The target was a putative non-specific serine/threonine protein kinase from Rosaceae, possibly just one of its domains.

Target sequence: MVYDHCIAHLSASLSPPLHFLDSITPNQTIKDGDVLVSSRKLFVLRFFSPGNSGKSYVGVWYNKVPERTSVWVANRDNHVNDSFGLLVIDADGGLVIYGKDRKLPLWSANVTLSSPKNSVAKLLDTGNFVLFENGRSLWEGFDYPSNTMLPLMKIGLNR

Starting minibinder sequence: MKIKWNFPIPSEDALNILQAAFARTYHLIVKNGIKEVTATFEAGGEKYTLILSRKSDDTLEMTLKSKDEEHTQTIDIEDLQ

Co-folded model of the target and the binder:
């Protein structure tokens, strides 16, 4: 039943759902403890706090092993100071990270949605996190490289 | 997105790393308009150089180099849609 000991401290008193979500809609949020898993289970997106620092970030990892190199970090330059961060779809910012006061965004994709109820943010099997509206891509994490995607990866642009 | 490599890949982890590197370089060329991208990385303890070049509106050329091997193949962009 449980052969993955890397999550040995999960509460056994609750039956977790058997399904994994690869996306959120406007009625859904990602909070500390929540996870998105890409369709083929290659990548995960969640809040994390390095070294018990109390600083929290949203990031994407390759799902094969724990503690592997992160693919992308949304709020790398503006951490959440606690464990009450919220990642949500918002009409005025597209994708937004709030702190516990829910007032000012700590991070935003900076896109305005014209039909927010027809939007979805999906984690792809490429490691890309994409905001769609009416099936059209409005924002892609791959457009905003905040660190290297893979260990020791360097990218050179030639003409 | 998946690429059929002309080069044997020693593990599933190395294959997943190479496919992710391709996806990243592909995005730079197809979505960001770059003509050629070179990525160097390590996978499974081996050093790789991936070169992806736009050859026409419909085709890319991919070269994968490792220690003693080099493989080049043409990729039709329509096959990756």
């Amino acid at each position: 039943m449980v052969y993955d000991h890397c999550i040995a401290h999960l509460s056994a008193s609750l039956s977790p759902p058997l399904h994994f979500l690869d996306s959120i809609t406007p009625n859904q949020t990602i909070k500390d403890g929540d996870v998105l898993v890409s369709s083929r289970k290659l990548f995960v997106l969640r809040f994390f706090s390095p070294g018990n620092s109390g600083k929290s970030y949203v990031g994407v990892w390759y799902n094969k092993v724990p503690e592997r190199t992160s693919v992308w970090v949304a709020n790398r330059d503006n951490h959440v100071n606690d464990s009450f961060g919220l990642l949500v779809i918002d009409a005025d910012g597209g994708l937004v990270i709030y702190g516990k006061d829910r007032k000012l965004p700590l991070w935003s994709a900076n896109v305005t949605l014209s039909s927010p109820k027809n939007s979805v943010a999906k984690l792809l099997d490429t490691g890309n996190f994409v905001l769609f509206e009416n099936g059209r891509s409005l924002w892609e994490g791959f457009d905003y490289p905040s660190n290297t995607m893979l260990p020791l990866m360097k990218i050179g642009l030639n003409r | 997105m998946k690429i059929k490599w002309n080069f044997p890949i020693p593990s599933e982890d190395a294959l997943n790393i190479l496919q992710a590197a391709f996806a990243r370089t592909y995005h730079l060329i197809v979505k960001n308009g770059i003509k050629e991208v070179t990525a160097t990385f390590e996978a499974g303890g081996e050093k790789y150089t991936l070169i992806l070049s736009r050859k026409s509106d419909d085709t890319l050329e991919m070269t994968l180099k490792s220690k003693d091997e080099e493989h080049t193949q043409t990729i039709d962009i329509e096959d990756l849609q």

All structures and binding outcomes here were predicted computationally, not measured.

## Mutant 1: N32→Y

N32, on the binder's first helix, hydrogen-bonded to the target's D143. With tyrosine there, the design ranked worse than the starting sequence, which remained the template. The mutant could not be placed reliably on the target, so its contacts were uncertain. A bulky ring may suit this polar spot less well than a small amide.

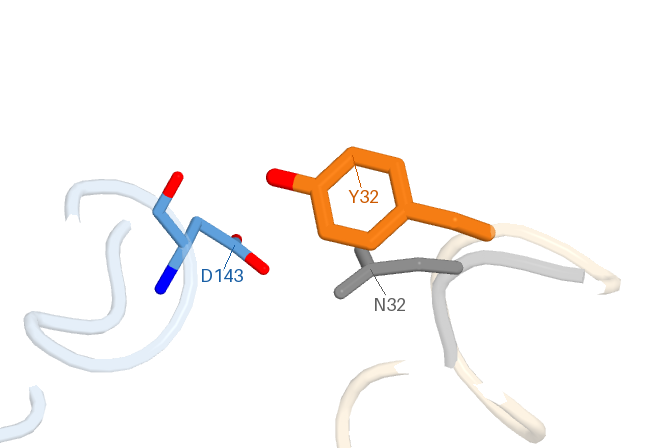
N32→Y near target D143, overlaid on the template's pose, with the old side chain gray, the new one orange and target residues blue. These views use one predicted model apiece and draw its polar contacts as dashes; the discussion ignores those that don't recur across predictions.

## Mutant 2: H27→N

H27, on the same helix, lay against the target's E140 and F142 and hydrogen-bonded to D143. Predicted binding was weaker with asparagine, and no dependable pose emerged. Asparagine can form hydrogen bonds too, but it may have lacked the reach and flat ring that let histidine meet acidic and aromatic neighbors at once.

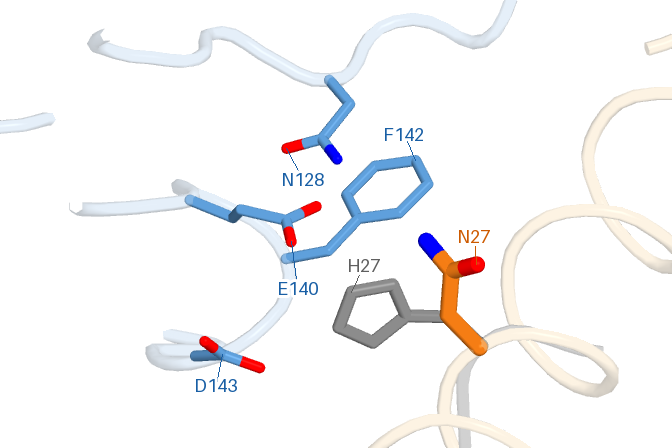
H27→N overlaid on the template's pose, with target N128, E140, F142 and D143.

## Mutant 3: N32→W

Tryptophan replaced the binder's N32, the hydrogen-bond partner of target D143. This mutant came out behind in the prediction. Its placement was uncertain, as with tyrosine, which again hinted that large rings were a poor match here.

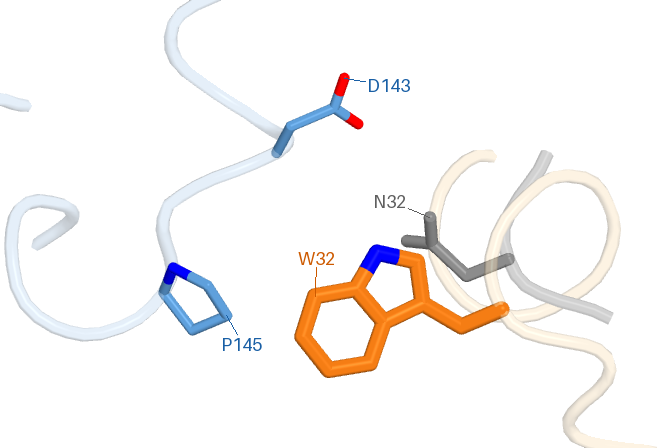
N32→W with target D143 and P145.

## Mutant 4: R24→L

R24, in the binder's first helix, touched the target's F142 and M153 and hydrogen-bonded to the F142 backbone. The leucine mutant was predicted to bind far better and became the template.

L24 sat against target F142 and I155. Elsewhere, binder L28 gained contact with target P145, and binder K35 formed a backbone hydrogen bond with target N158. Burying a charge among nonpolar side chains is costly, so leucine probably suited this patch well enough to outweigh the lost hydrogen bond.

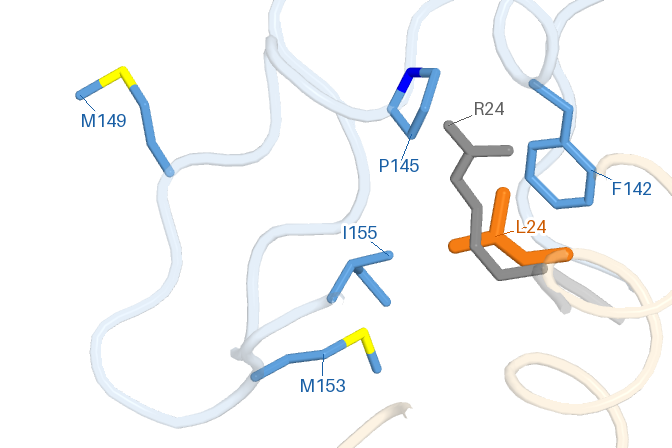
R24→L among target F142, P145, M149, M153 and I155.

## Mutant 5: A39→Y

A39 lay in the binder's first strand, which paired with a target strand, and only grazed the target's K154 and I155. Tyrosine ranked far worse. It reached target M153 and I155, but binder N16 lost contact with target L42, and binder I17 with target Y62. The ring may have acted as a wedge, shifting the helix off its other contacts.

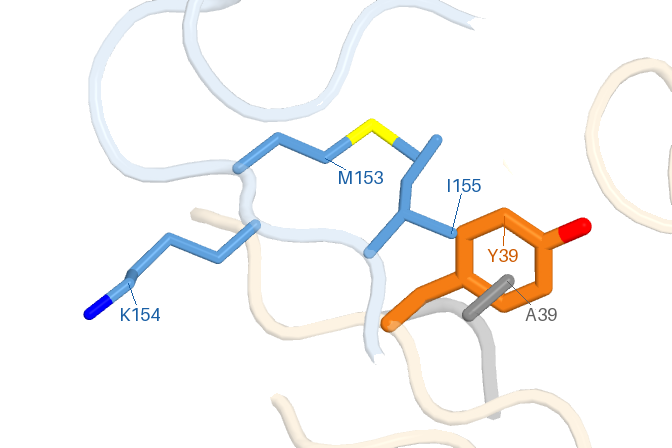
A39→Y beside target M153, K154 and I155.

## Mutant 6: V37→F

V37, on the same binder strand, rested against the target's L157. Predicted binding was far weaker with phenylalanine. F37 merely brushed target I155 and G156, and the hydrogen bonds from binder N32 to target D143 and from binder K35 to target N158 disappeared. Keeping the position hydrophobic was not enough, probably because the strand pairing needed a compact side chain.

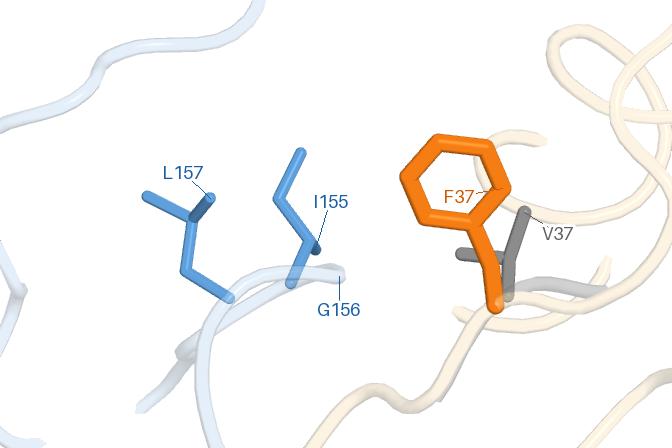
V37→F beside target I155, G156 and L157.

## Mutant 7: V37→R

Arginine took the place of the binder's V37 and its contact with target L157. The design was predicted to bind worse. R37 leaned on target I155, and binder D13 gained a salt bridge with target K64. However, binder I34 left target L157, and binder K35 and E36 lost their backbone bonds to target N158. Like phenylalanine, the longer side chain seemed to pry open this end of the strand pairing.

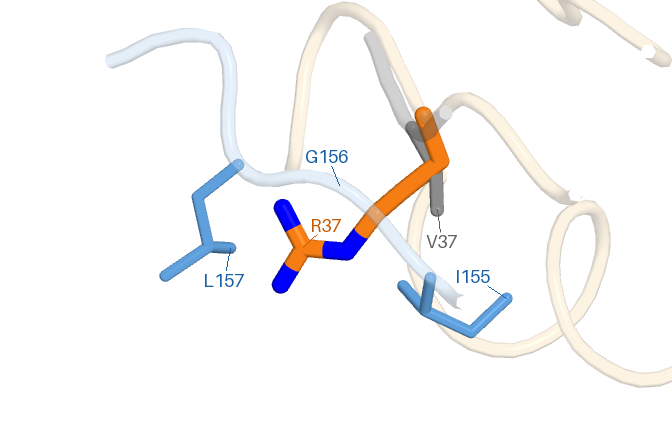
V37→R beside target I155, G156 and L157.

## Mutant 8: A23→N

The methyl group of A23, on the binder's first helix, sat against the target's T126. Asparagine came out far behind in the prediction. N23 still touched T126, so the contacts did not explain the drop. Possibly the space was too tight for an amide, or left its polar atoms without partners.

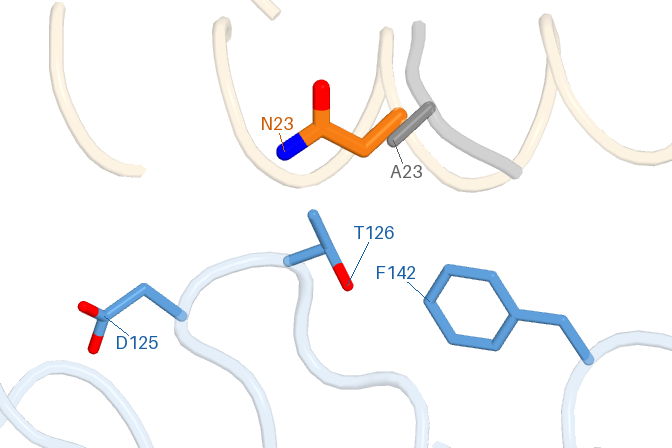
A23→N with target D125, T126 and F142.

## Mutant 9: K31→S

K31, late in the binder's first helix, formed a salt bridge with the target's E140. The serine mutant ranked far worse, and its position on the target was unreliable. Serine is short and uncharged, so losing the salt bridge was a likely cause.

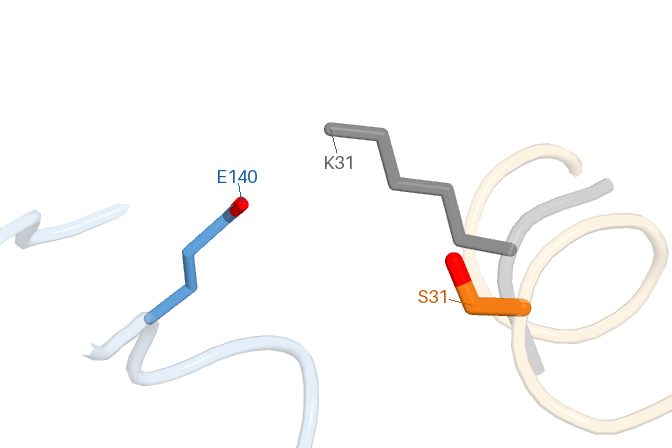
K31→S with target E140.

## Mutant 10: A20→Y

In the template, A20 on the binder's first helix touched just the target's F43. Predicted binding was stronger with tyrosine, and this mutant became the template, now carrying R24→L + A20→Y.

Y20 nestled among target F43, Y62, V71, G127, F142 and M153 and hydrogen-bonded to the V71 backbone. Binder I17 gained contact with target V65, and binder A23 with target F142, while binder N16 left target L42. The ring apparently filled a largely hydrophobic pocket that alanine had left vacant.

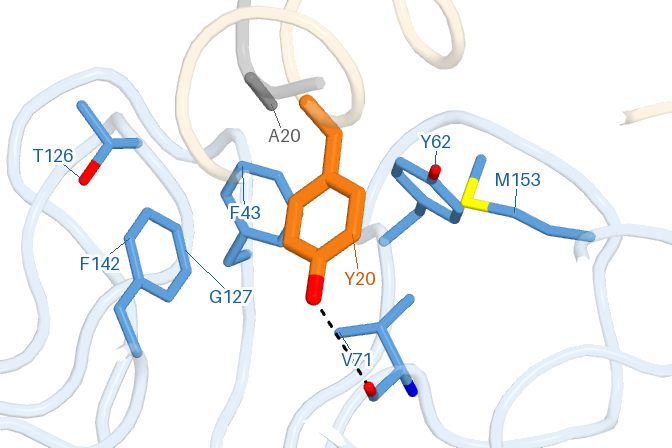
A20→Y among target F43, Y62, V71, T126, G127, F142 and M153.

## Mutant 11: I34→M

I34, in the loop between the binder's first helix and first strand, contacted the target's L157. Methionine ranked about the same, and the template kept isoleucine. M34 also met L157, suggesting that either aliphatic side chain could cover this spot.

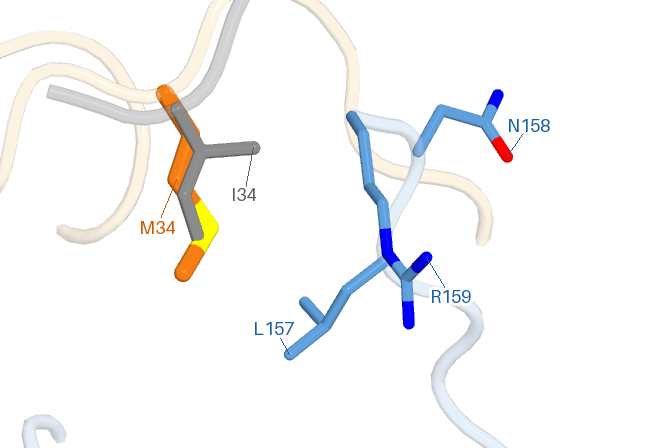
I34→M with target L157, N158 and R159.

## Mutant 12: E42→P

E42, toward the end of the binder's first strand, touched the target's L152 and shared a backbone hydrogen bond with it. The proline mutant came out ahead in the prediction and became the template, adding E42→P to the earlier substitutions.

P42 still lay against L152, but the hydrogen bond was gone, as was a contact between binder L24 and target P145. The contacts alone did not account for the gain. Proline may have stiffened the strand's end or offered leucine a better nonpolar partner than glutamate had.

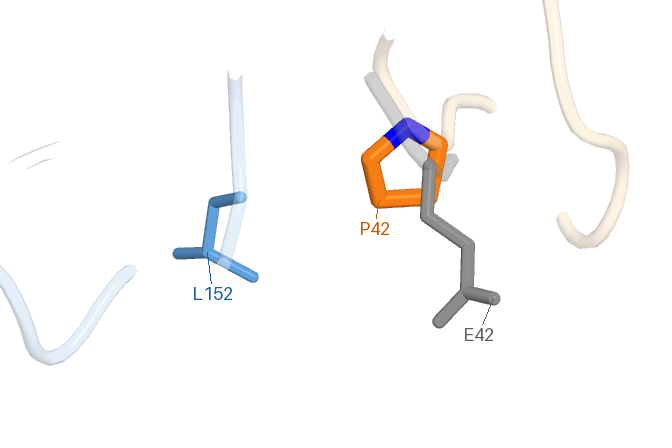
E42→P beside target L152.

## Mutant 13: I34→Y

In this template, the binder's I34 touched both L157 and R159 of the target. Tyrosine was predicted to bind worse. Y34 kept both neighbors and added target N158, while binder N32 gained a backbone hydrogen bond to target R159. These additions did not explain the outcome, though the loop may have accommodated flexible methionine more easily than a rigid ring.

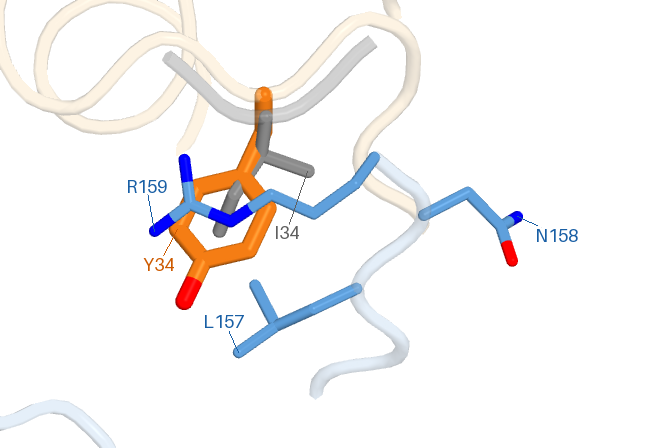
I34→Y with target L157, N158 and R159.

## Mutant 14: N16→L

N16, early in the binder's first helix, lay against the target's Y62 and V65. With leucine, predicted binding was essentially unchanged, and the template stood. L16 met target L42 instead, binder I17 lost target V65, and binder L24 regained target P145. The gains and losses seemed to cancel.

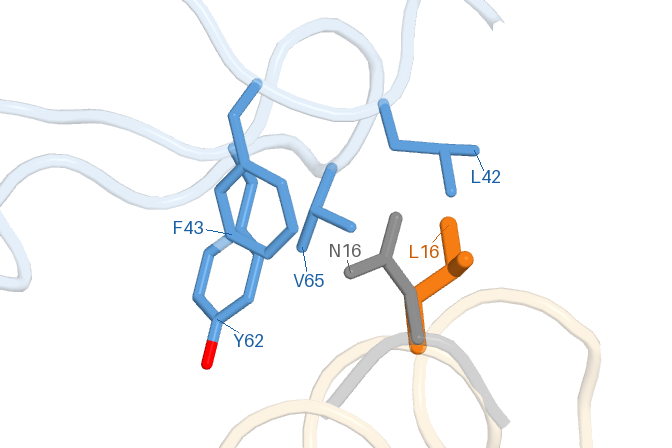
N16→L with target L42, F43, Y62 and V65.

## Mutant 15: N32→H

By this point, the binder's N32 made only faint contact with the target's F142 and D143. Histidine ranked worse, even though H32 hydrogen-bonded to D143 and binder K31 gained a salt bridge to the same residue. The contacts left this unexplained. Together with tyrosine and tryptophan, it suggested that small size mattered more here than a bond to D143.

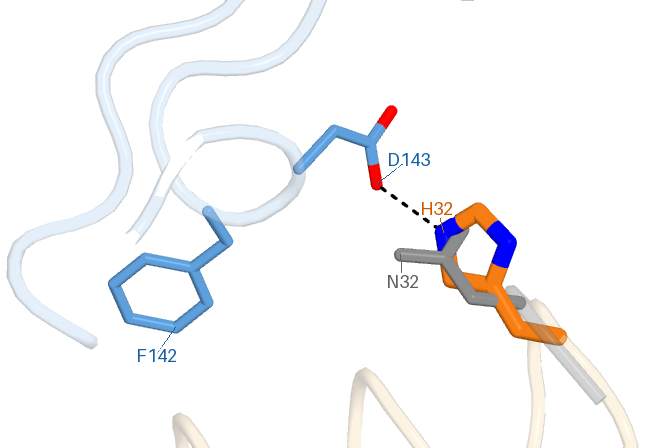
N32→H with target F142 and D143.

## Mutant 16: F41→W

F41, in the binder's first strand, rested on the target's M153. Predicted binding was far weaker with tryptophan. W41 still touched M153, but binder D13, N16 and I17 all lost contact with target V65. The larger ring probably displaced the start of the helix, much as tyrosine at position 39 had seemed to.

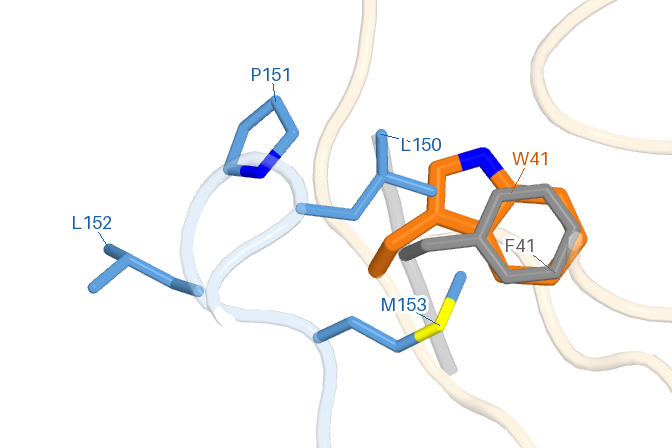
F41→W with target L150, P151, L152 and M153, the earlier binder overlaid on the new pose.

## What the target wants from a binder

The best design carried A20→Y + R24→L + E42→P. It was predicted to bind far better than the starting design, with a confidently modelled interface.

Final sequence: MKIKWNFPIPSEDALNILQYAFALTYHLIVKNGIKEVTATFPAGGEKYTLILSRKSDDTLEMTLKSKDEEHTQTIDIEDLQ

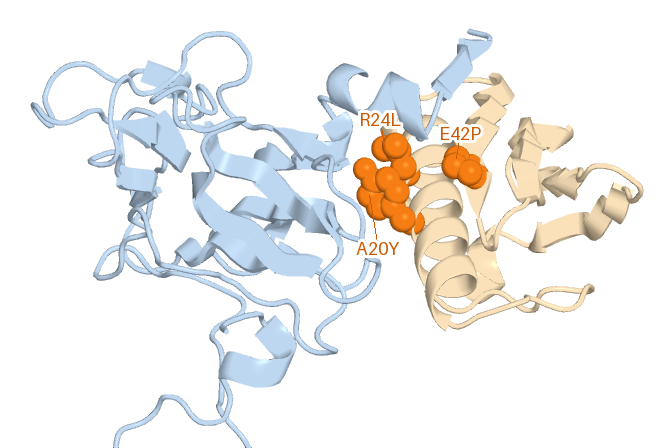
The final complex, with the target pale blue, the binder pale orange and the substituted side chains Y20, L24 and P42 as orange spheres.

The predictions favored a helix covering the target's hydrophobic patch, next to a strand paired with the target's own. On the helix, they favored tyrosine at binder position 20, in the pocket lined by target F43, Y62, V71, F142 and M153, and leucine at 24, against target F142 and I155. Alanine was preferred at 23, next to target T126. Farther along, binder H27 and K31 were worth keeping for their polar bonds to target D143 and E140, and asparagine at 32 outranked every ring tried.

On the strand, binder K35, E36, T38 and T40 made backbone hydrogen bonds with target N158, G156 and K154. The predictions favored keeping the nearby binder side chains at their original size: valine at 37, alanine at 39 and phenylalanine at 41. Proline was preferred at 42, beside target L152. Binder position 34 accepted isoleucine or methionine, and 16 accepted asparagine or leucine.

The changes to avoid, going by the predictions, were added bulk at binder positions 23, 32, 37, 39 and 41, tyrosine at 34, shorter side chains at 27 and 31, and arginine in the hydrophobic patch at 24. A larger side chain paid off at position 20, where a pocket appeared to have room for it, but extra contacts alone were a poor guide to predicted binding.